# Mutations along a strand edge: a minibinder for a Sphingobacterium DUF600 protein

A methionine on an exposed β-strand sits at the heart of this site on the target, a DUF600 domain-containing protein from Sphingobacterium. A 93-residue minibinder covers that side chain, pairs with the strand and reaches the helices on either side. All structures and binding effects here are computational predictions, with no experimental measurement behind them.

Target sequence: MKTIDEIYHAIADNIKTVIGEEWGSAELKIETIGTMVSFTGEYADLTMDKKQINVDEFDFQLTFDILELHRITTANESNKWNKATVHLTSAGKFSMEFSWDQRYYDEIDRLSKQ

Starting binder: MSTIEKIREKLDELEKEPGNEKIIEEIAELLKELIKEVKKDPKLRKRIAELLGKAGANVKFNFALEELAEEGRFEEGLKDAIMAIRAILNALE

Computed backbone of the complex, before any changes:
Amino acid sequence: MKTIDEIYHAIADNIKTVIGEEWGSAELKIETIGTMVSFTGEYADLTMDKKQINVDEFDFQLTFDILELHRITTANESNKWNKATVHLTSAGKFSMEFSWDQRYYDEIDRLSKQ
Amino acid sequence: MSTIEKIREKLDELEKEPGNEKIIEEIAELLKELIKEVKKDPKLRKRIAELLGKAGANVKFNFALEELAEEGRFEEGLKDAIMAIRAILNALE
């Protein structure tokens, strides 16, 4: 069982590993409903050009780590989330923001019933 | 029978037997196969990106359905897990 800090390190390590050049900042967007986890991300190179993070190269274990993070952080029912945004700099500054997007949940629910 | 159709049948079986670890494992394997098919097909990748509100972006998605097979962990999460799978299947057709 990983701690929150260990999960944050796993997120940062995956981002650093898949960016194969020098970079300044990165943003990773995470969505989760049920056991589904999705990732998208962008980074800025040293000239401030935005490029997509090659999220397909993330370790499969990261999916399980996000679900463990979700379990830990939502143990208090008042803290639910289905979206998160990670900000990481090459200097190692890390932050993560969580949100509940009801429209996203309702759209997934609506599509599931087609 | 397509991968999508196989998953739908197994989801119906799972709803009748929610704690059946063998059915959960079968769905998990079929989902891995489906994800491989999506990765190879640009049309399907585009549909998934559009579903997730990320048109034009590179999107990775996975299911960790095996977590539902562990005792005491995910009985409350089964409804949302099935909902998410069905939404993905419907988006791909």

Binder residues 60–64 run along target T35–F39, while binder helices 3 and 5 rest against the target helix bearing I108 and L111. Each candidate is built from, and compared with, the best design so far, called the reference. Mutations always belong to the binder.

## L65W and A81H

L65 in helix 4 grazes target T35, and A81 in helix 5 lies lightly against target G34 and T35. The candidate ranks worse. H81 packs on both residues and hydrogen-bonds to the T35 backbone, while W65 remains peripheral. The added bulk may crowd this target loop.

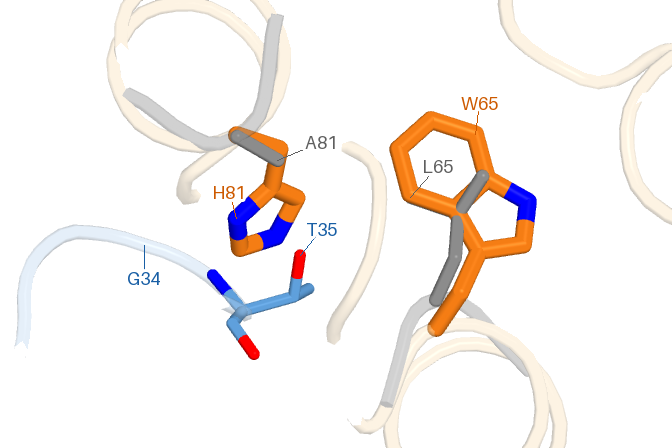
A81H and L65W near target G34 and T35, with old side chains in gray, new ones in orange and target residues in blue. Throughout, dashed lines are the polar contacts of just the one model drawn; the text goes by what most predictions agree on, which may be fewer bonds.

## K60R and A87K

Strand residue K60 pairs with the backbone of target F39 and packs on F39, V55 and F58. In helix 5, A87 sits against target I108, L111 and S112. This candidate is expected to be a far weaker binder, and no reliable pose emerges. A long, charged lysine plausibly cannot fit the alanine's largely hydrophobic niche, though R60 may contribute.

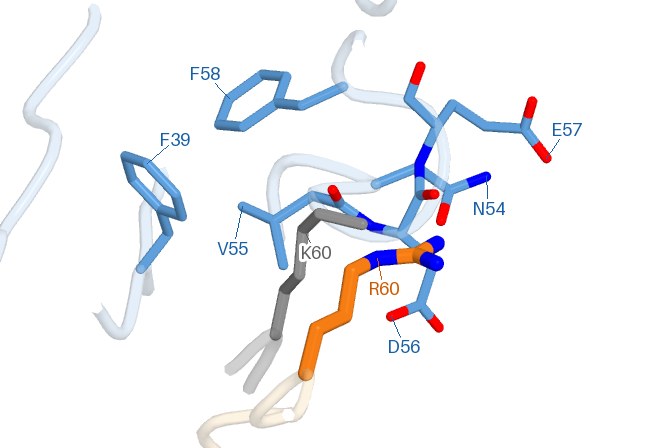
K60R near target F39, V55 and F58, with the variant overlaid on the earlier pose.

## L68Q and D80P

L68 in helix 4 packs on target T35, and D80 in helix 5 hydrogen-bonds to target Y105. The modelled interface deteriorates. Q68 hardly reaches T35, and P80 exchanges the hydrogen bond for contact with target G34. Either loss could matter, as could proline's strain on the helix.

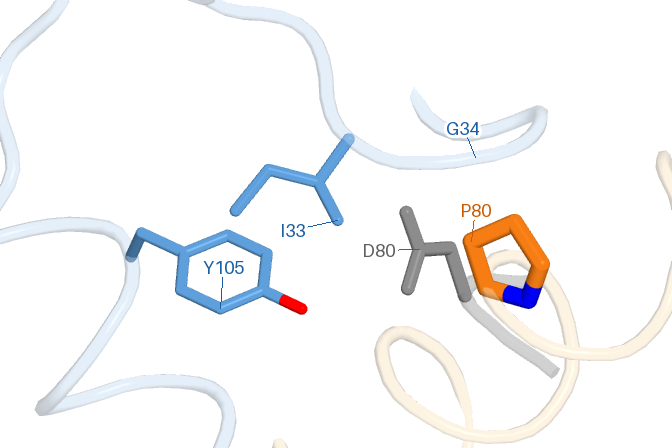
D80P among target I33, G34 and Y105.

## N58K and E67H

Loop residue N58 makes a backbone hydrogen bond with target Q52, while E67 in helix 4 rests on target F64. The candidate is predicted to bind more tightly and becomes the reference. K58 keeps the Q52 bond, adds one to target N54 and reaches D56, whose acidic side chain should suit a lysine. H67 packs on target L67. The lysine offers the likelier explanation, although it is not tested alone.

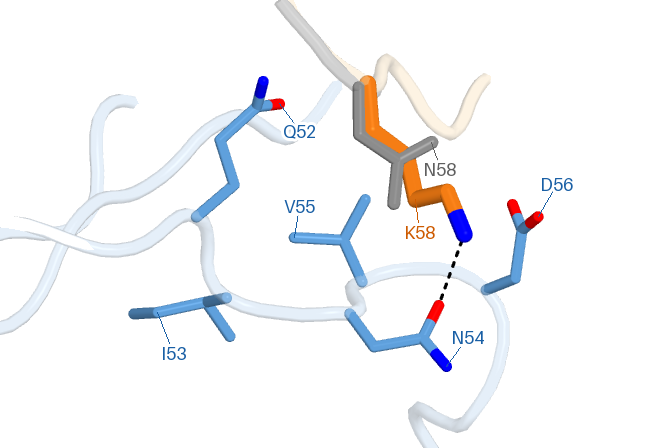
N58K beside target Q52, N54 and D56.

## K60F and N62V

Both positions lie in the binder strand. K60 packs on target F39, V55 and F58, and N62 on target F60 and T63. Together, the mutations are computed to be unfavorable. Backbone pairing survives and V62 keeps the same neighbors, but the new phenylalanine trades target F58 for D56 and F60. Placing an aromatic ring where a positive charge could complement D56 may be the cost.

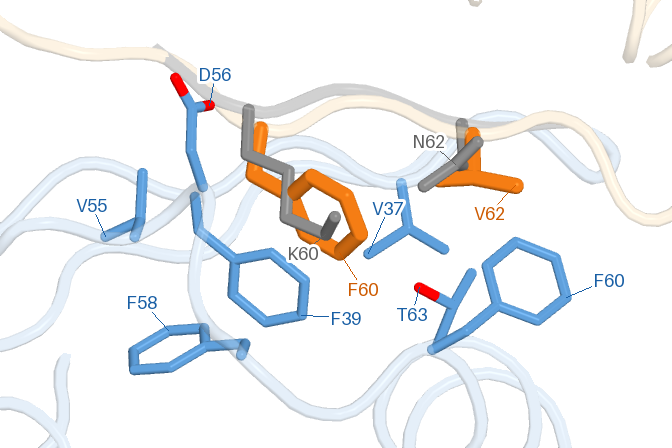
K60F and N62V facing target V37, F39, D56 and F60.

## F61T and A64H

Strand residue F61 lies on target S38. Just past the strand, A64 pairs with the backbone of target T35 and touches target F64. The candidate ranks far worse. Yet T61 hydrogen-bonds to S38, and H64 bonds to target T63 while packing on F64 and L67. These polar contacts may repay neither the loss of an aromatic ring nor the burial of a histidine.

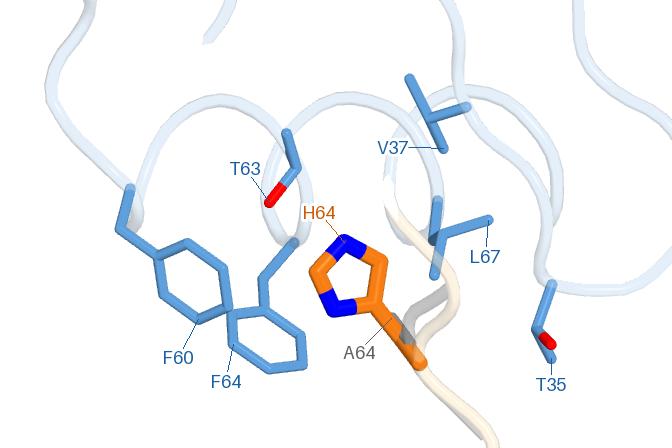
A64H near target T35, T63, F64 and L67.

## A64V and E66P

Loop residue A64 contacts target T35 and F64, and E66 in helix 4 only brushes F64. The modelled interface deteriorates sharply. V64 adds packing on target T63 and L67, but P66 has no consistent partner, and binder H67 and D80 lose packing. Proline or the branched valine may distort the entry into helix 4.

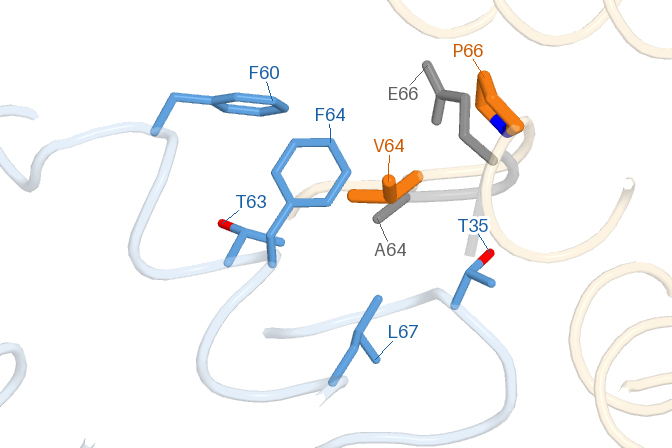
A64V and E66P near target T63, F64 and L67.

## A57K and H67E

Loop residue A57 skims target T40 and Q52, while H67 in helix 4 packs on target L67. This candidate is expected to be a stronger binder, and both mutations are kept. The restored E67 returns to target F64, and K57 only grazes Q52. The contacts do not explain the gain.

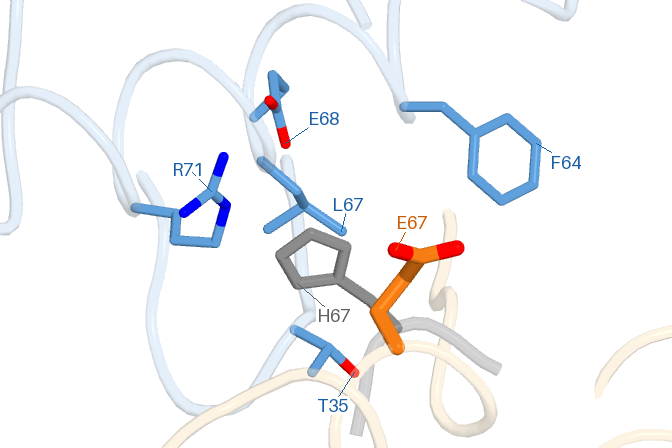
H67E near target F64, L67, E68 and R71.

## E70K and A81S

E70 in helix 4 has no stable target contact, and A81 in helix 5 now packs on target G34. The modelled interface improves, making this the new reference. S81 hydrogen-bonds to both the backbone and side chain of target T35, whereas K70 barely reaches target R71. A small hydroxyl group probably satisfies the loop without crowding it, though K70 could share the credit.

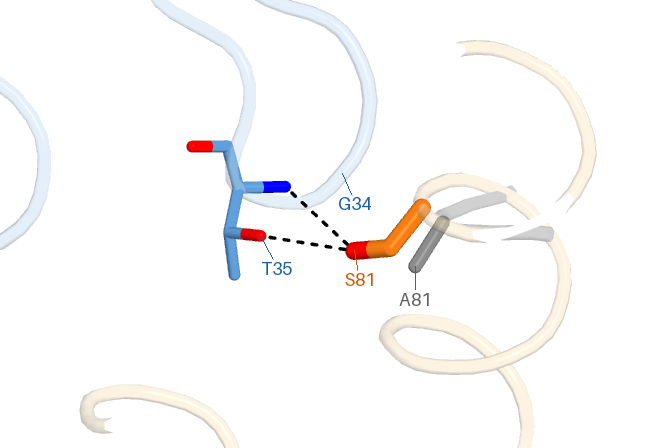
A81S beside target G34 and T35.

## N62D and L65Y

In the strand, N62 pairs with target V37 and hydrogen-bonds to T63. L65 in helix 4 skims target T35. The candidate is predicted to bind more weakly. D62 retains both bonds and touches target F60, while Y65 packs on T35. No lost contact at either position accounts for this, but burying a carboxylate beside a phenylalanine may be costly.

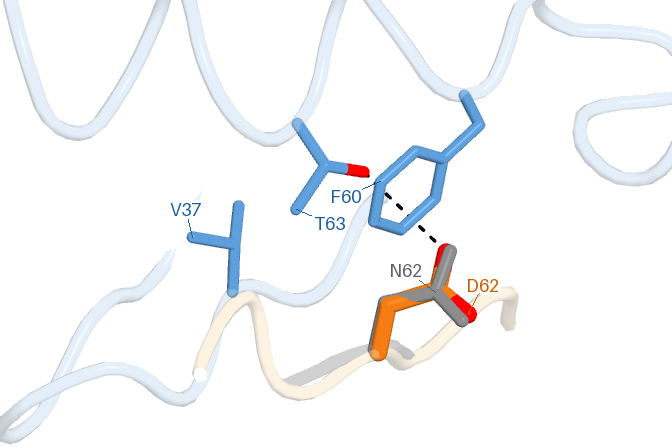
N62D among target V37, F60 and T63.

## K58Y and S81L

Loop residue K58 bonds to target Q52 and N54 and forms a salt bridge with D56. S81 in helix 5 bonds to target T35. The pair is computed to be strongly unfavorable. Y58 and L81 offer only packing in place of those bonds, and binder G56 also loses its bond to Q52. Stripping polar anchors from two separate patches is the likely cause.

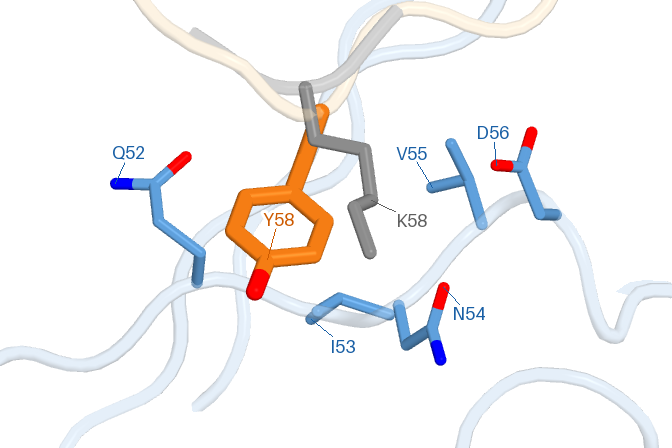
K58Y beside target Q52, N54 and D56.

## A64Q and E66V

A64, in the loop after the strand, pairs with target T35 and packs on F64, which E66 in helix 4 just touches. The candidate ranks worse. Q64 keeps the pairing but shifts to target T63 and L67, and V66 makes no lasting contact. A polar amide may suit this mostly hydrophobic surface poorly.

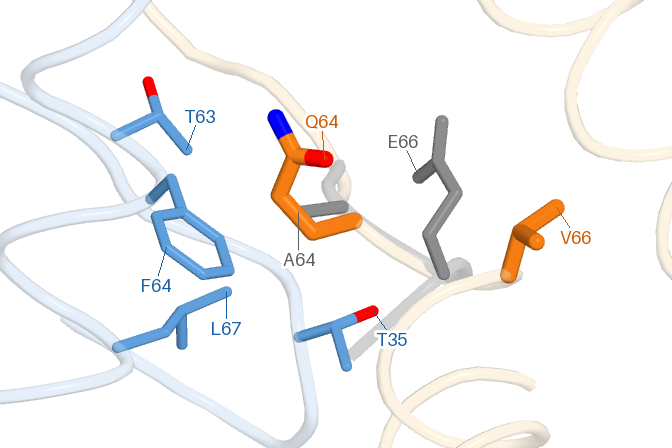
A64Q and E66V near target T35, T63, F64 and L67.

## L52F and E71Q

L52 in helix 3 loosely borders target E31, M36, S38, Y104 and I108, and loop residue E71 grazes target R71. Predicted binding is essentially unchanged, so the reference stands. F52 packs on M36 and S38, while Q71 stays marginal. There seems to be room for a ring, without a clear reward.

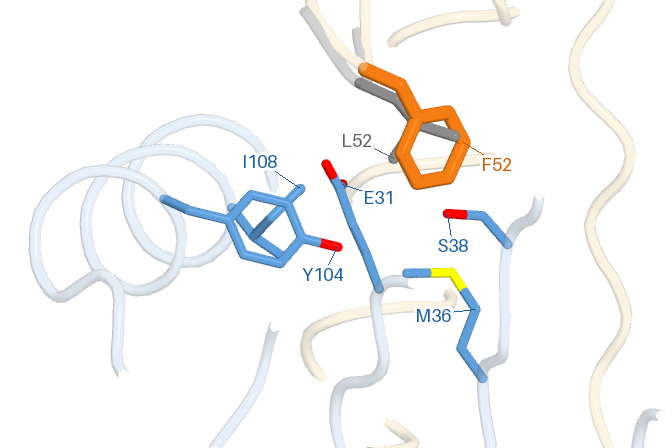
L52F near target M36, S38, Y104 and I108.

## R86D and N90K

In helix 5, R86 packs on target S112, and N90 hydrogen-bonds to the backbone of target L111 and S112. The candidate is expected to be a much weaker binder. D86 still touches S112, while K90 bonds to S112 and Q114, leaving L111. Asparagine may cap the target helix better, and aspartate may be repelled by that helix's electronegative C-terminal end.

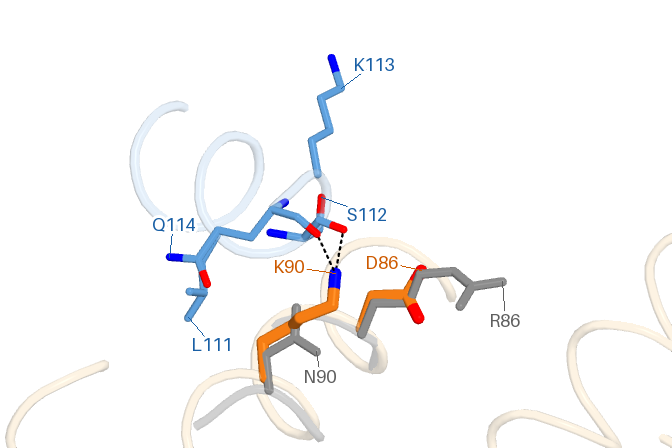
N90K and R86D beside target L111, S112 and Q114.

## E67G and R73Y

E67 in helix 4 packs on target F64 and L67, close to the like-charged E68. Loop residue R73 forms a salt bridge with target E77. The modelled interface deteriorates. G67 makes no steady contact and Y73 only brushes E68, so lost packing and the lost salt bridge probably outweigh any relief from repulsion.

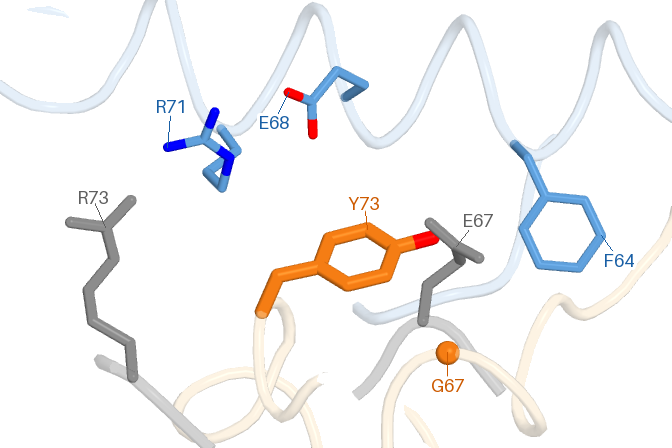
R73Y and E67G near target F64, E68 and R71, with the old binder overlaid on the new pose.

## L51P and L65A

L51 in helix 3 packs on target I108 and L111, while L65 in helix 4 lightly touches target T35. The candidate is predicted to bind far more weakly. P51 retains only L111, and both A65 and binder L68 fall away from T35. Proline probably disturbs helix 3 as well as shrinking its hydrophobic contact.

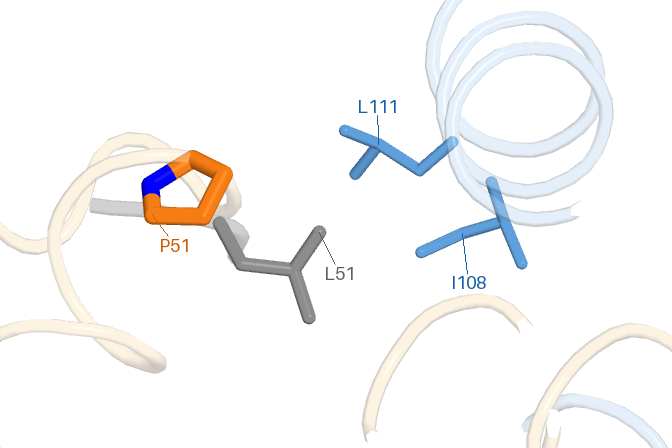
L51P against target I108 and L111.

## K58D and A64Y

These loop positions flank the strand, with K58 engaging target Q52, N54 and D56, and A64 meeting target T35 and F64. The candidate ranks far worse. D58 keeps only the Q52 backbone bond, and Y64 spreads across target F60, F64 and L67. Charge reversal near D56 is a plausible cause, although the tyrosine may also be too large.

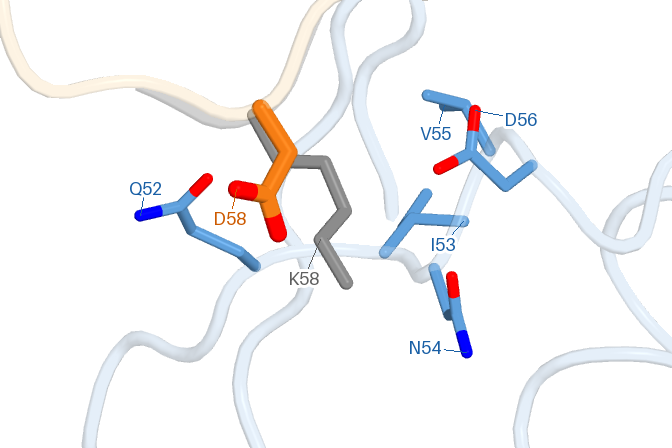
K58D near target Q52, N54 and D56.

## K58N and K60A

Loop residue K58 bonds to target Q52, N54 and D56, and strand residue K60 packs on target F39, V55 and F58. The candidate ranks about level with the reference, which is retained. N58 bonds to target T40, Q52 and the I53 backbone, while A60 preserves strand pairing and touches V55 and D56. Alternative hydrogen bonds may compensate, so neither lysine appears indispensable.

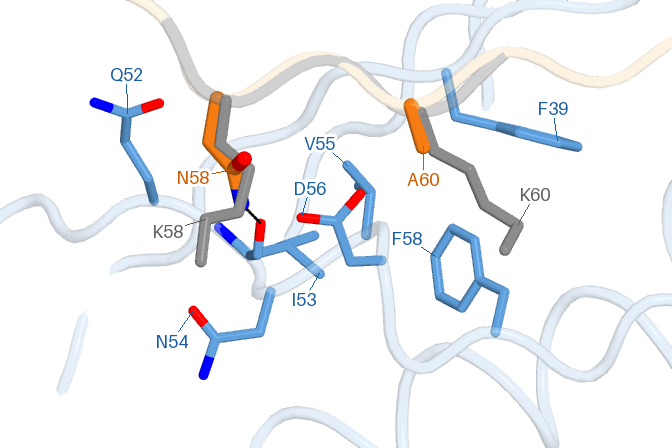
K58N and K60A near target F39, Q52, I53, V55 and D56.

## L52F and A64L

L52 in helix 3 sits loosely near target M36 and S38, and loop residue A64 contacts target T35 and F64. The modelled interface holds about steady, and neither mutation is kept. F52 packs on M36 and S38, while L64 keeps the T35 pairing and covers target F60, T63, F64 and L67. Position 64 can evidently accept more bulk, perhaps when the side chain is nonpolar and flexible.

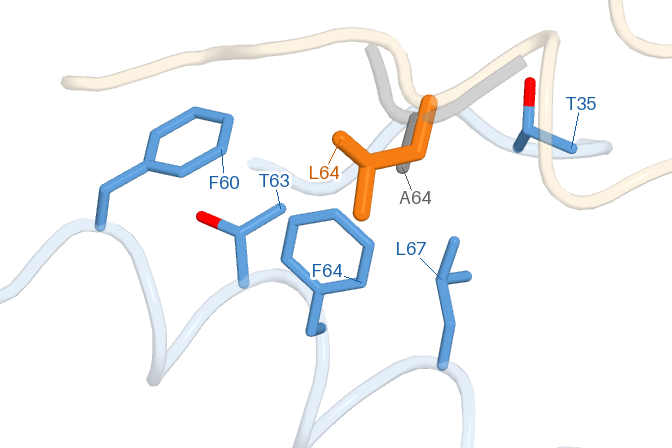
A64L among target T35, F60, T63, F64 and L67.

## The best design and what the target wants

The best design comes from the E70K and A81S candidate and also carries A57K and N58K. It ranks far better than the start, with a confidently predicted interface.

Final binder: MSTIEKIREKLDELEKEPGNEKIIEEIAELLKELIKEVKKDPKLRKRIAELLGKAGKKVKFNFALEELAKEGRFEEGLKDSIMAIRAILNALE

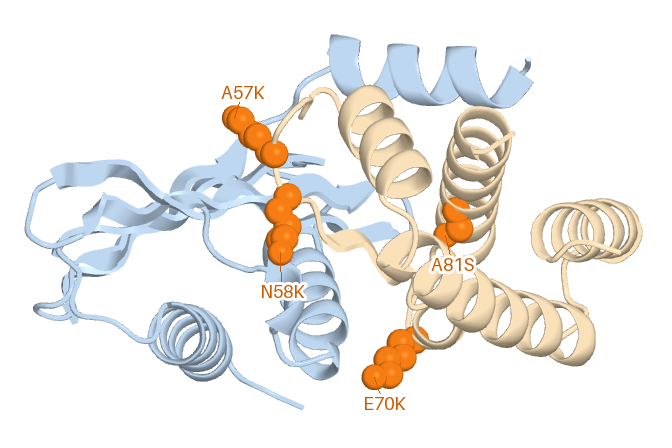
The final complex, with the target in pale blue, the binder in pale orange and side chains that differ from the start as orange spheres.

Because mutations come in pairs, preferences at single positions remain inferences. The predictions favor keeping the backbone pairing of binder residues 60, 62 and 64 with target F39, V37 and T35. Along this stretch they favor lysine or alanine at 60, phenylalanine at 61, neutral asparagine at 62, and alanine or leucine at 64. Binder F63, A84 and I88 cover target M36 and are untested, while L51 and the small A87 supply nonpolar contact around target L111.

Around that core, the predictions favor well-placed polar groups: lysine or asparagine at binder 58 for the target's Q52–D56 segment, serine at 81 for T35, aspartate at 80 for Y105, and asparagine at 90 for the L111–S112 backbone. They also favor keeping binder R73 near target E77, R86 on target S112, and E67 on target F64 and L67.

The predictions disfavor candidates with helical prolines, acidic residues at binder 58, 62 or 86, or large side chains at 81 or 87. Extra contacts alone are a poor guide, since many lower-ranked candidates gain some.